# Designing a Helical Binder Against a Mixed Greasy and Charged Surface

How does a small protein hold a surface that is greasy in one place, charged in the next, and edged with exposed loop backbone? Nonpolar side chains want cover, charges want partners, and backbone groups want hydrogen bonds, all from one compact scaffold.

The target is a DUF2442 domain-containing protein from Butyribacter. The binder is a minibinder of 71 residues. Every structure and every ranking here is a model's computed prediction; none of it has been observed in an experiment.

Target sequence: MFYHVKTVTPKDNFILSVLFTDGVKTEYDIKPLFDKWEVFNDLKTIPGLYQQVKVDAGGFGISWNDNIDLASEELRLNGVICTDNNILKITAAKVVGNYILLLTFSSGEKRIFDATQLTGPAYEPLKDINIFENFKLSHGVITWMDEEIDCAPEYMYKNSYEYTELNISKQKV

Starting binder sequence: SRIEEVLEMIDRLIEALESGAVFEIPEEFKREFGGEVEFYINQKTEADKRRAARVLLYHLKNQFEALKAQQ

Predicted structure:
């Protein structure tokens, strides 16, 4: 599934406010790109260029000119998700497999997260599948061991896969 | 039933994937779930492909188990 940009608003300090057609909003910081891609520095040096950003046909991205653009997927997955209170939260979670969580986010989206990517000393207790499965959802955050272990909703969003319910007529079951 | 046949195929694929052996999605699975397989096919590394496959297979298993329960 592709994300479709509805509007883009260039804010101060090179922060983009991006609204998608499904109602999700992100804020995307362009500044890291200045060191990564030389052409993006034109946004700093050419008067008025940064403000000229437009949504590409079909919403598949945004462009400032023929040389400078960003894909809708980049804006969605690497931006900061905005909600009513401007903080991403998990509203529901279910174990659906071996270390696999089905998550519902405050954006309304469902995504699938593979917790085997949680590595390092802080997550060592999760190697016991019984500890992993005994998660709790506390104030929009997945926690384990009475909140001794947690994982940021934004991290889980960025490192998860889109969930799509099967269309029964499509599957011919 | 067809739902049970798909679940059996998914279970065999999960077993193969979790064994750690070389894994690839069978052609019959690609024909059945072409749209859903797309994100797996597009992964760039073997590690990313294996993670995408785990997510895909458990995603489909969860959905087909729910469909079976509705029969």
């Amino acid at each position: 599934m592709f994300y479709h940009v509805k509007t883009v608003t260039p804010k101060d300090n090179f922060i983009l406010s991006v609204l998608f057609t499904d109602g999700v909003k992100t804020e995307y910081d362009i500044k890291p790109l200045f060191d990564k891609w030389e052409v993006f520095n034109d946004l700093k040096t050419i008067p008025g260029l940064y403000q000229q950003v437009k949504v590409d046909a079909g919403g598949f991205g945004i462009s400032w000119n023929d040389n400078i653009d960003l894909a809708s997927e980049e804006l969605r997955l690497n931006g900061v998700i905005c909600t009513d209170n401007n903080i991403l939260k998990i509203t529901a979670a279910k174990v659906v497999g071996n270390y696999i969580l089905l998550l519902t986010f405050s954006s309304g989206e469902k995504r699938i997260f593979d917790a085997t990517q949680l590595t390092g000393p802080a997550y060592e207790p999760l190697k016991d599948i019984n500890i992993f499965e005994n998660f709790k959802l506390s104030h929009g955050v997945i926690t384990w061991m009475d909140e001794e272990i947690d994982c940021a909703p934004e991290y889980m969003y960025k490192n998860s896969y889109e969930y799509t319910e099967l269309n029964i007529s499509k599957q011919k079951v | 039933s067809r739902i049970e046949e798909v679940l059996e195929m998914i279970d065999r694929l999960i077993e193969a994937l979790e064994s750690g052996a070389v894994f690839e999605i069978p052609e019959e699975f690609k024909r059945e779930f072409g749209g859903e397989v797309e994100f797996y096919i597009n992964q760039k590394t073997e590690a990313d492909k294996r993670r995408a496959a785990r997510v895909l297979l458990y995603h489909l298993k969860n959905q087909f188990e729910a469909l079976k329960a509705q029969q």

On the target, strand residues V96, I100 and I112 offer nonpolar surface, with K94 and D114 supplying charge. Loop residues Y161 to I168 add an aromatic pair, polar groups and two more greasy side chains, L166 and I168. The binder meets this mostly with helix 4, helped by helix 3. Each candidate below is compared with the parent, the best design so far.

## E36L, R54K and L67A

Q: In the parent, binder E36 on helix 3 lies against target L166. On helix 4, R54 pairs with D114 and hydrogen-bonds to the backbone of N98, while L67 covers I168. What happens with a greasy residue at 36, a different positive charge at 54 and a smaller side chain at 67?

A: The candidate ranks worse in silico, and the parent stays. The model does not settle on a reliable placement for it, so the new contacts cannot be read. Alanine is smaller than leucine and may cover I168 less well, but the three substitutions are not separated.

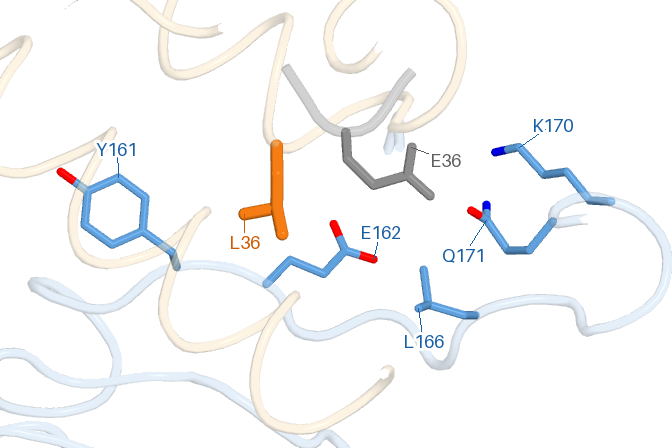
Close-up of E36L, laid onto the earlier design's pose, near target residues Y161, E162, L166, K170 and Q171, with the old side chain gray, the new one orange and the target blue. Each close-up shows one of several predicted models, with close polar atoms joined by dashes; the discussion ignores those that don't recur across predictions.

## V6Y and F39Q

Q: Binder F39, on helix 3, rests against target Y161, ring near ring. V6, on helix 1, has no lasting contact with the target. What if 39 becomes polar and 6 becomes aromatic?

A: This candidate outperforms the parent in silico and replaces it. Q39 keeps Y161, adds E162, and hydrogen-bonds to the backbone of E162. A polar side chain probably suits this loop because it can satisfy exposed backbone. Y6 still finds no lasting partner, though its share in the gain is untested. Elsewhere, R54 gains contact with I100 and Y58 loses N98.

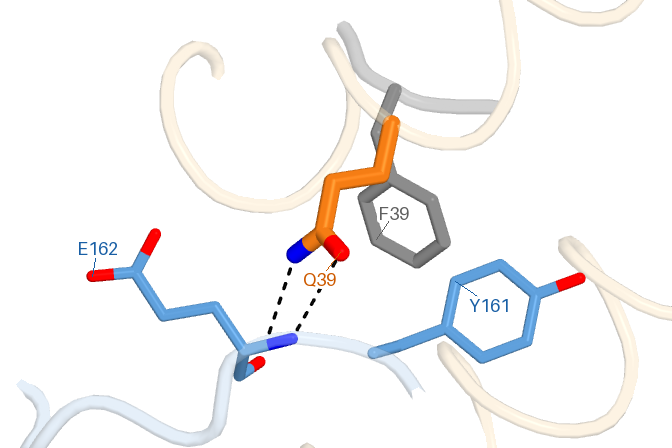
Close-up of F39Q near target residues Y161 and E162.

## Q39K and V55I

Q: The new Q39 can be swapped for a longer, charged lysine. On helix 4, V55 sits against target I112 and Y161, and isoleucine adds a little bulk there. How does the pair fare?

A: It ranks about level with the parent in silico, so the parent stays. K39 loses the hydrogen bond to E162 and only grazes the loop. I55 keeps both of V55's contacts, as expected of a similar nonpolar side chain. Binder F64 also loses L166. The contacts do not explain why these losses carry no visible penalty.

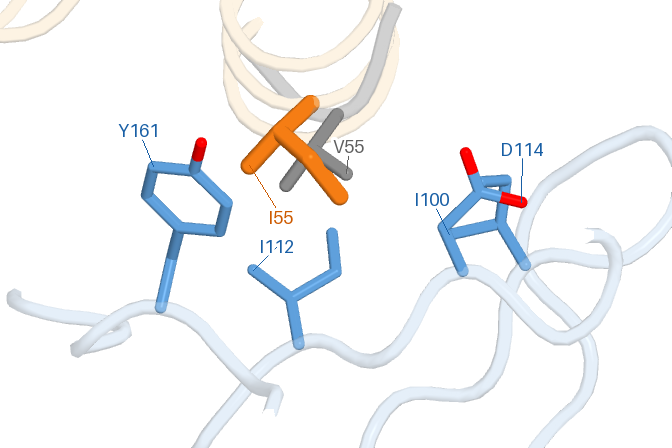
Close-up of V55I near target residues I100, I112, D114 and Y161.

## R51H and R54K

Q: Two helix 4 arginines face target D114. R51 also hydrogen-bonds to T116 and touches Q117; R54 also reaches the N98 backbone and I100. Can histidine and lysine do their work?

A: The candidate ranks far worse in silico, and the parent stays. H51 keeps a hydrogen bond to D114 but loses the salt bridge and the bond to T116. K54 keeps its salt bridge and I100 but loses the N98 backbone. Histidine is usually mostly uncharged at neutral pH, so it is probably a weaker partner for an acid. New contacts from F33 to I168 and Y58 to V96 do not rescue the prediction, and the two substitutions cannot be ranked against each other.

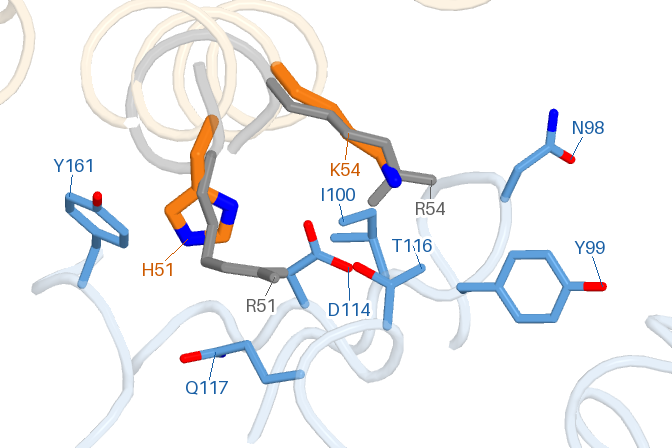
Close-up of R51H and R54K near target residues N98, Y99, I100, D114, T116, Q117 and Y161.

## R54N and H59M

Q: Now R54 gives way to short, neutral asparagine. One turn further along helix 4, H59 touches target I112 and Y163 and hydrogen-bonds to the T164 backbone; methionine takes its place. What should we expect?

A: The candidate ranks about the same as the parent in silico, and the parent stays. N54 gives up the salt bridge and the backbone bond, leaving a slight touch on I100. M59 keeps its two packing contacts, as a nonpolar side chain can, but loses the bond to T164. E36 gains T164 and Y58 gains V96. Whether these gains offset the losses is not something the contacts can settle.

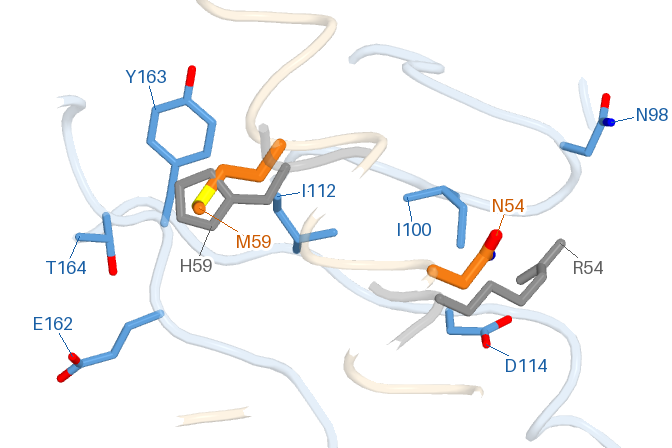
Close-up of H59M and R54N near target residues N98, I100, I112, D114, E162, Y163 and T164.

## E36N, D48E and R54F

Q: What if R54 becomes a greasy ring, while E36, beside target L166, becomes asparagine and D48, at the edge of Y161, becomes glutamate?

A: The candidate ranks far worse in silico, and the parent stays. Its placement is too uncertain for the new contacts to be read. Phenylalanine has no charge to offer D114, which may contribute, but three substitutions arrive together and none can be singled out.

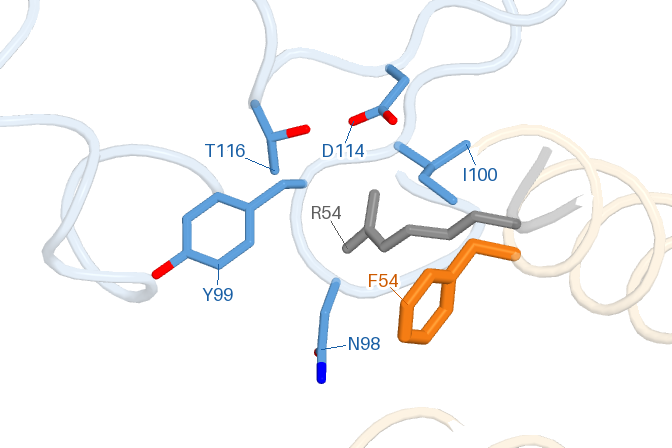
Close-up of R54F near target residues N98, Y99, I100, D114 and T116.

## N62F and F64L

Q: On helix 4, N62 lies against target V96 and hydrogen-bonds to Y163, while F64 covers L166 and I168. What happens if the aromatic ring moves, in effect, from 64 to 62?

A: This candidate ranks better in silico and becomes the parent. F62 gives up the bond to Y163 but covers both V96 and K94. L64 holds the same two greasy residues as F64 did. A large nonpolar ring probably suits V96 better than a small polar side chain, though the substitutions are scored only as a pair. Y58 regains N98, and R54 loses I100.

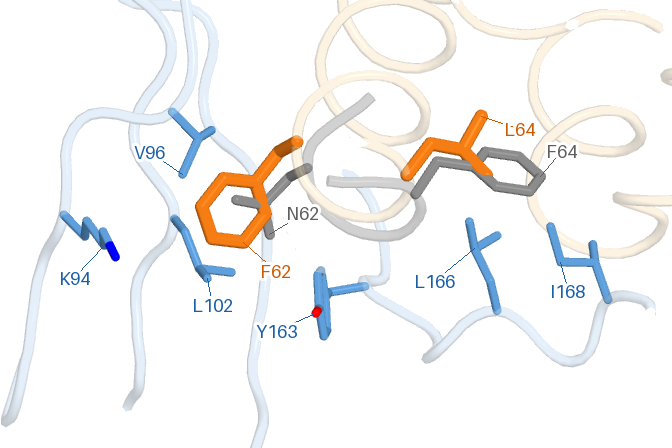
Close-up of N62F and F64L near target residues K94, V96, L102, Y163, L166 and I168.

## R54N, V55I and L64I

Q: R54N and V55I have each appeared in a candidate that drew level. Now they come together, with L64 also changed to its branched isomer, isoleucine. Do they combine quietly?

A: No: the candidate ranks far worse in silico, and the parent stays. The model gives no dependable placement, so there are no new contacts to compare. Before the change, R54 paired with D114, V55 covered I112 and Y161, and L64 covered L166 and I168. The fault may lie in L64I or in the combination; the contacts do not say.

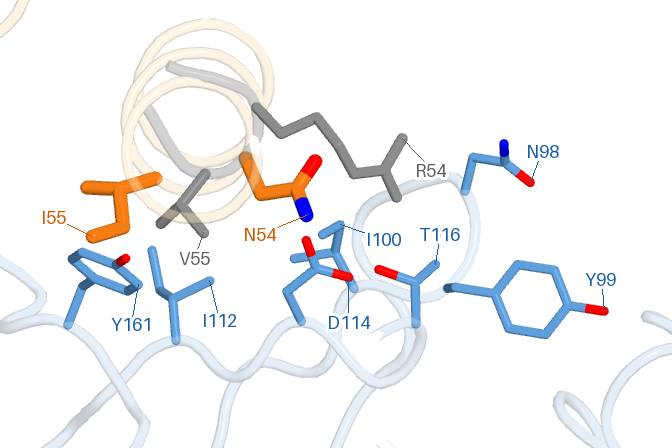
Close-up of V55I and R54N, laid onto the earlier design's pose, near target residues N98, Y99, I100, I112, D114, T116 and Y161.

## G35D, H59G and L67I

Q: G35, on helix 3, has no lasting target contact; aspartate gives it a negative charge. H59 loses its side chain altogether, and L67, over I168, becomes isoleucine. Does the trade pay?

A: The candidate outperforms the parent in silico and takes its place. D35 forms a salt bridge with target K170, a natural match of opposite charges and a likely contributor. I67 keeps I168. G59 gives up Y163, T164 and the backbone bond, barely reaching I112, and L64 loses I168. The prediction improves despite those losses, but no single substitution earns the credit.

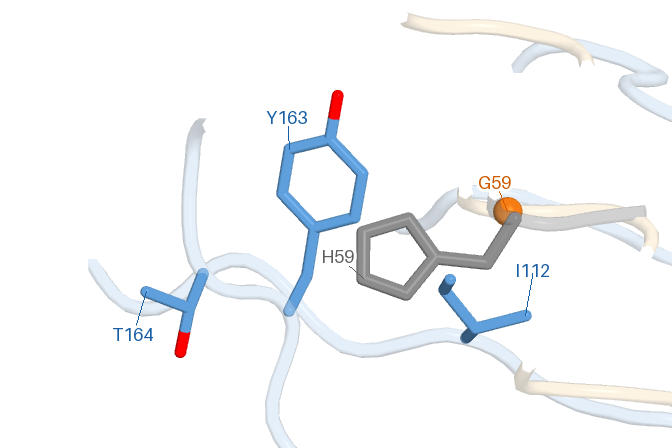
Close-up of H59G near target residues I112, Y163 and T164.

## E36Y, V55L and I67M

Q: Suppose three contact positions all receive larger side chains: tyrosine at 36, leucine at 55 and methionine at 67. Does more reach mean a better design?

A: Not here: the candidate ranks worse in silico, and the parent stays. Y36 adds T164 to L166. L55 spreads from I112 and Y161 to I100, F113 and D114 as well. M67 adds L166 to I168. R54 and F62 also gain I100 and L102. The contacts grow while the ranking falls, so they do not explain the result.

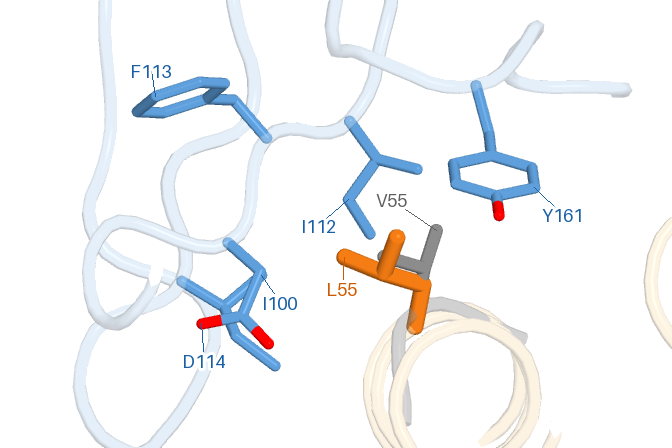
Close-up of V55L near target residues I100, I112, F113, D114 and Y161.

## A53K, F62E and Q63L

Q: F62 lies against target K94 and V96, so glutamate could pair with the lysine. Q63 touches Y163, E165 and L166 and hydrogen-bonds to the backbones of T164 and L166; leucine is greasier. A53 faces no target residue and becomes lysine. What is the balance?

A: The candidate underperforms the parent in silico, and the parent stays. E62 does form a salt bridge with K94 and keeps V96. L63 keeps Y163 and E165 and exchanges L166 for I168, but both backbone bonds vanish, since leucine's side chain cannot hydrogen-bond. That loss probably hurts. K53 still touches nothing. F33 and L60 lose L166, and R51 loses its bond to T116, so the blame remains shared.

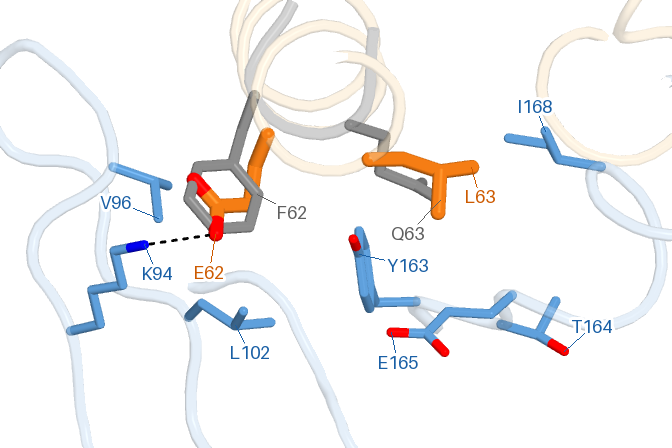
Close-up of Q63L and F62E near target residues K94, V96, L102, Y163, T164, E165 and I168.

## Q43Y, A52L and Q63A

Q: What if Q63 is cut down to alanine, while A52, against target Y161, grows to leucine and Q43, in a loop at the edge of Y161, becomes tyrosine?

A: The candidate ranks worse in silico, and the parent stays. A63 keeps Y163 and L166 but loses E165 and both backbone hydrogen bonds, which alanine's side chain cannot make. That is a plausible cost. L52 still covers Y161, and Y43 loses its faint touch there. Q39 also loses its contacts with Y161 and E162, while F62 gains L102. The three effects are not isolated.

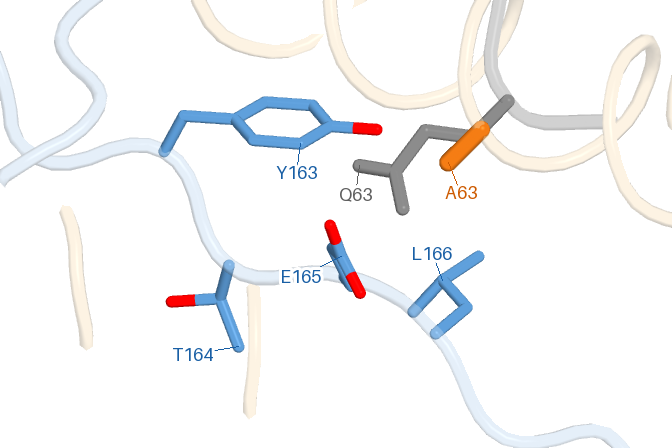
Close-up of Q63A near target residues Y163, T164, E165 and L166.

## E32V, D48L and R54K

Q: Lysine returns at 54, this time with two acids made greasy: E32 on helix 2, at the edge of target K170 and Q171, and D48 on helix 4, at the edge of Y161. Does the retained positive charge suffice?

A: The candidate ranks far worse in silico, and the parent stays. K54 keeps the salt bridge with D114 but again loses the N98 backbone. V32 loses its light touch, and L48 still only brushes Y161. The whole binder shifts: F33 loses L166, and Q39 loses Y161 and its bond to E162, while Y6 gains the K172 backbone and F62 gains L102. With so much moving, the cause cannot be assigned to one residue.

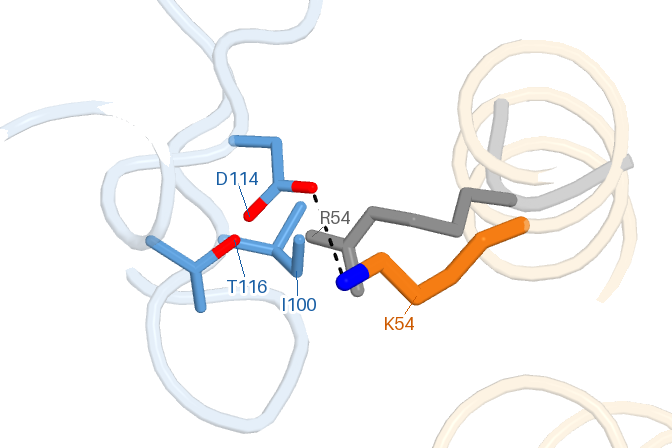
Close-up of R54K, with the old binder laid onto the new pose, near target residues I100, D114 and T116.

## G34P, E38R and Y58I

Q: On helix 4, Y58 covers target G97, N98 and I100. Isoleucine is smaller and wholly nonpolar. On helix 3, G34 touches nothing and becomes proline, while E38, against target F2, becomes arginine. Which way does the balance tip?

A: The candidate ranks better in silico and becomes the parent. I58 leaves G97 and N98 but covers V96 and I100, a nonpolar pair that probably suits a nonpolar side chain. P34 still touches nothing, and R38 trades F2 for a faint brush with E162. D35 gains a hydrogen bond to T164, and V55 gains I100 and D114. The gain belongs to the set.

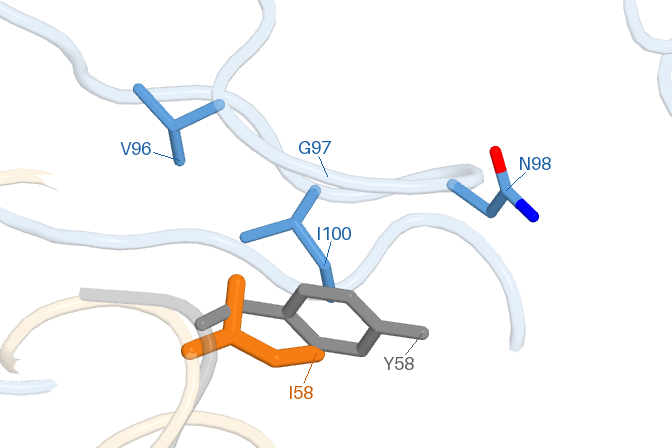
Close-up of Y58I near target residues V96, G97, N98 and I100.

## E36A, L64F and I67L

Q: Phenylalanine returns at 64 and leucine at 67, both against target L166, while E36, now only grazing T164 and L166, shrinks to alanine. Is the greasy patch indifferent to such swaps?

A: The candidate underperforms the parent in silico, and the parent stays. F64 keeps L166, L67 moves from L166 to I168, and A36 loses its light touches, probably because it is too short. R54 gains I100, but D35 loses T164, and V55 loses I100 and D114. These wider losses accompany the drop without showing which substitution causes it.

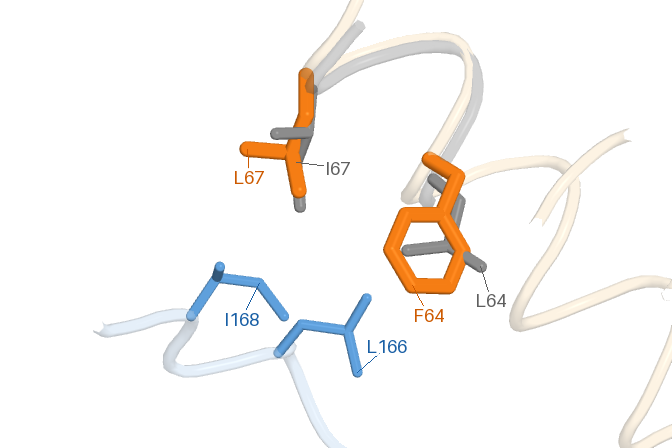
Close-up of L64F and I67L near target residues L166 and I168.

## E36A and A52K

Q: A36 appears again, now beside a lysine at 52. In the parent, A52 covers target Y161 and its backbone hydrogen-bonds to that residue. Can a long, charged side chain fit there?

A: The candidate ranks far worse in silico, and the parent stays. K52 still touches Y161 but loses the backbone bond; its extra size and charge may disturb a close contact. D35 again loses T164, and V55 again loses I100 and D114. New contacts from R51 to Y161, R54 to I100 and I67 to I168 do not compensate. E36A may share the blame.

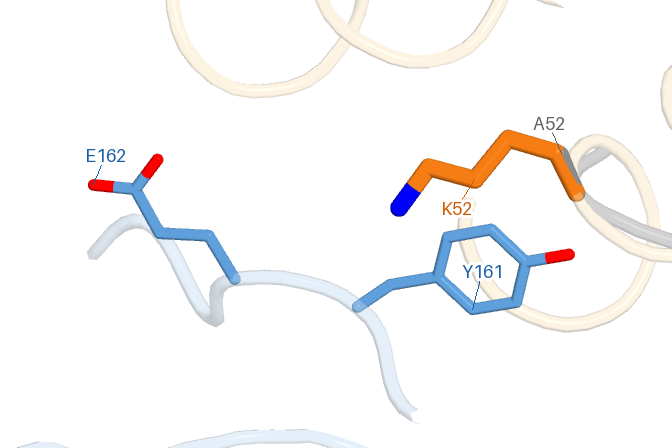
Close-up of A52K, with the old binder laid onto the new pose, near target residues Y161 and E162.

## The design that stands

The overall best is the parent that emerged with G34P, E38R and Y58I, built on the earlier gains. It ranks far better in silico than the starting design, and its modelled interface is confident.

Final binder sequence: SRIEEYLEMIDRLIEALESGAVFEIPEEFKREFPDEVRQYINQKTEADKRRAARVLLIGLKFQLEAIKAQQ

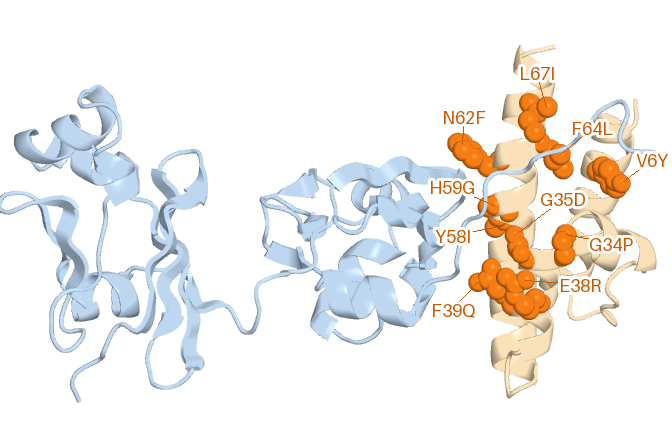
The whole final complex, with the target pale blue, the binder pale orange, and side chains that differ from the start shown as orange spheres.

## What this target wants from a binder

The predictions favor a nonpolar stripe along helix 4. Phenylalanine at 62 covers K94 and V96, isoleucine at 58 covers V96 and I100, and valine at 55 covers I100, I112 and Y161. Leucine at 64 and isoleucine at 67 meet L166. Shape seems to matter as well as greasiness: alternatives at 55, 64 and 67 bring no gain once these residues are in place, though always in company with other changes.

They also favor polar groups where the target offers charge or backbone. R51 suits D114 and T116, and its one replacement, histidine, falls far behind alongside R54K. Q63 reaches the backbones of T164 and L166, and both substitutions that remove those bonds appear in worse candidates. Q39 serves E162 in the same way, although lysine there once drew level. Aspartate at 35 can meet K170 or T164.

Two positions call for caution. Changes at R54 usually accompany a decline, but R54N once drew level, and R54 is not among the final design's main contacts. Small A52 looks worth keeping beside Y161, since leucine and lysine both appear in weaker candidates. Above all, the predictions advise against counting contacts alone: larger side chains at 36, 55 and 67 gain neighbors and still rank worse.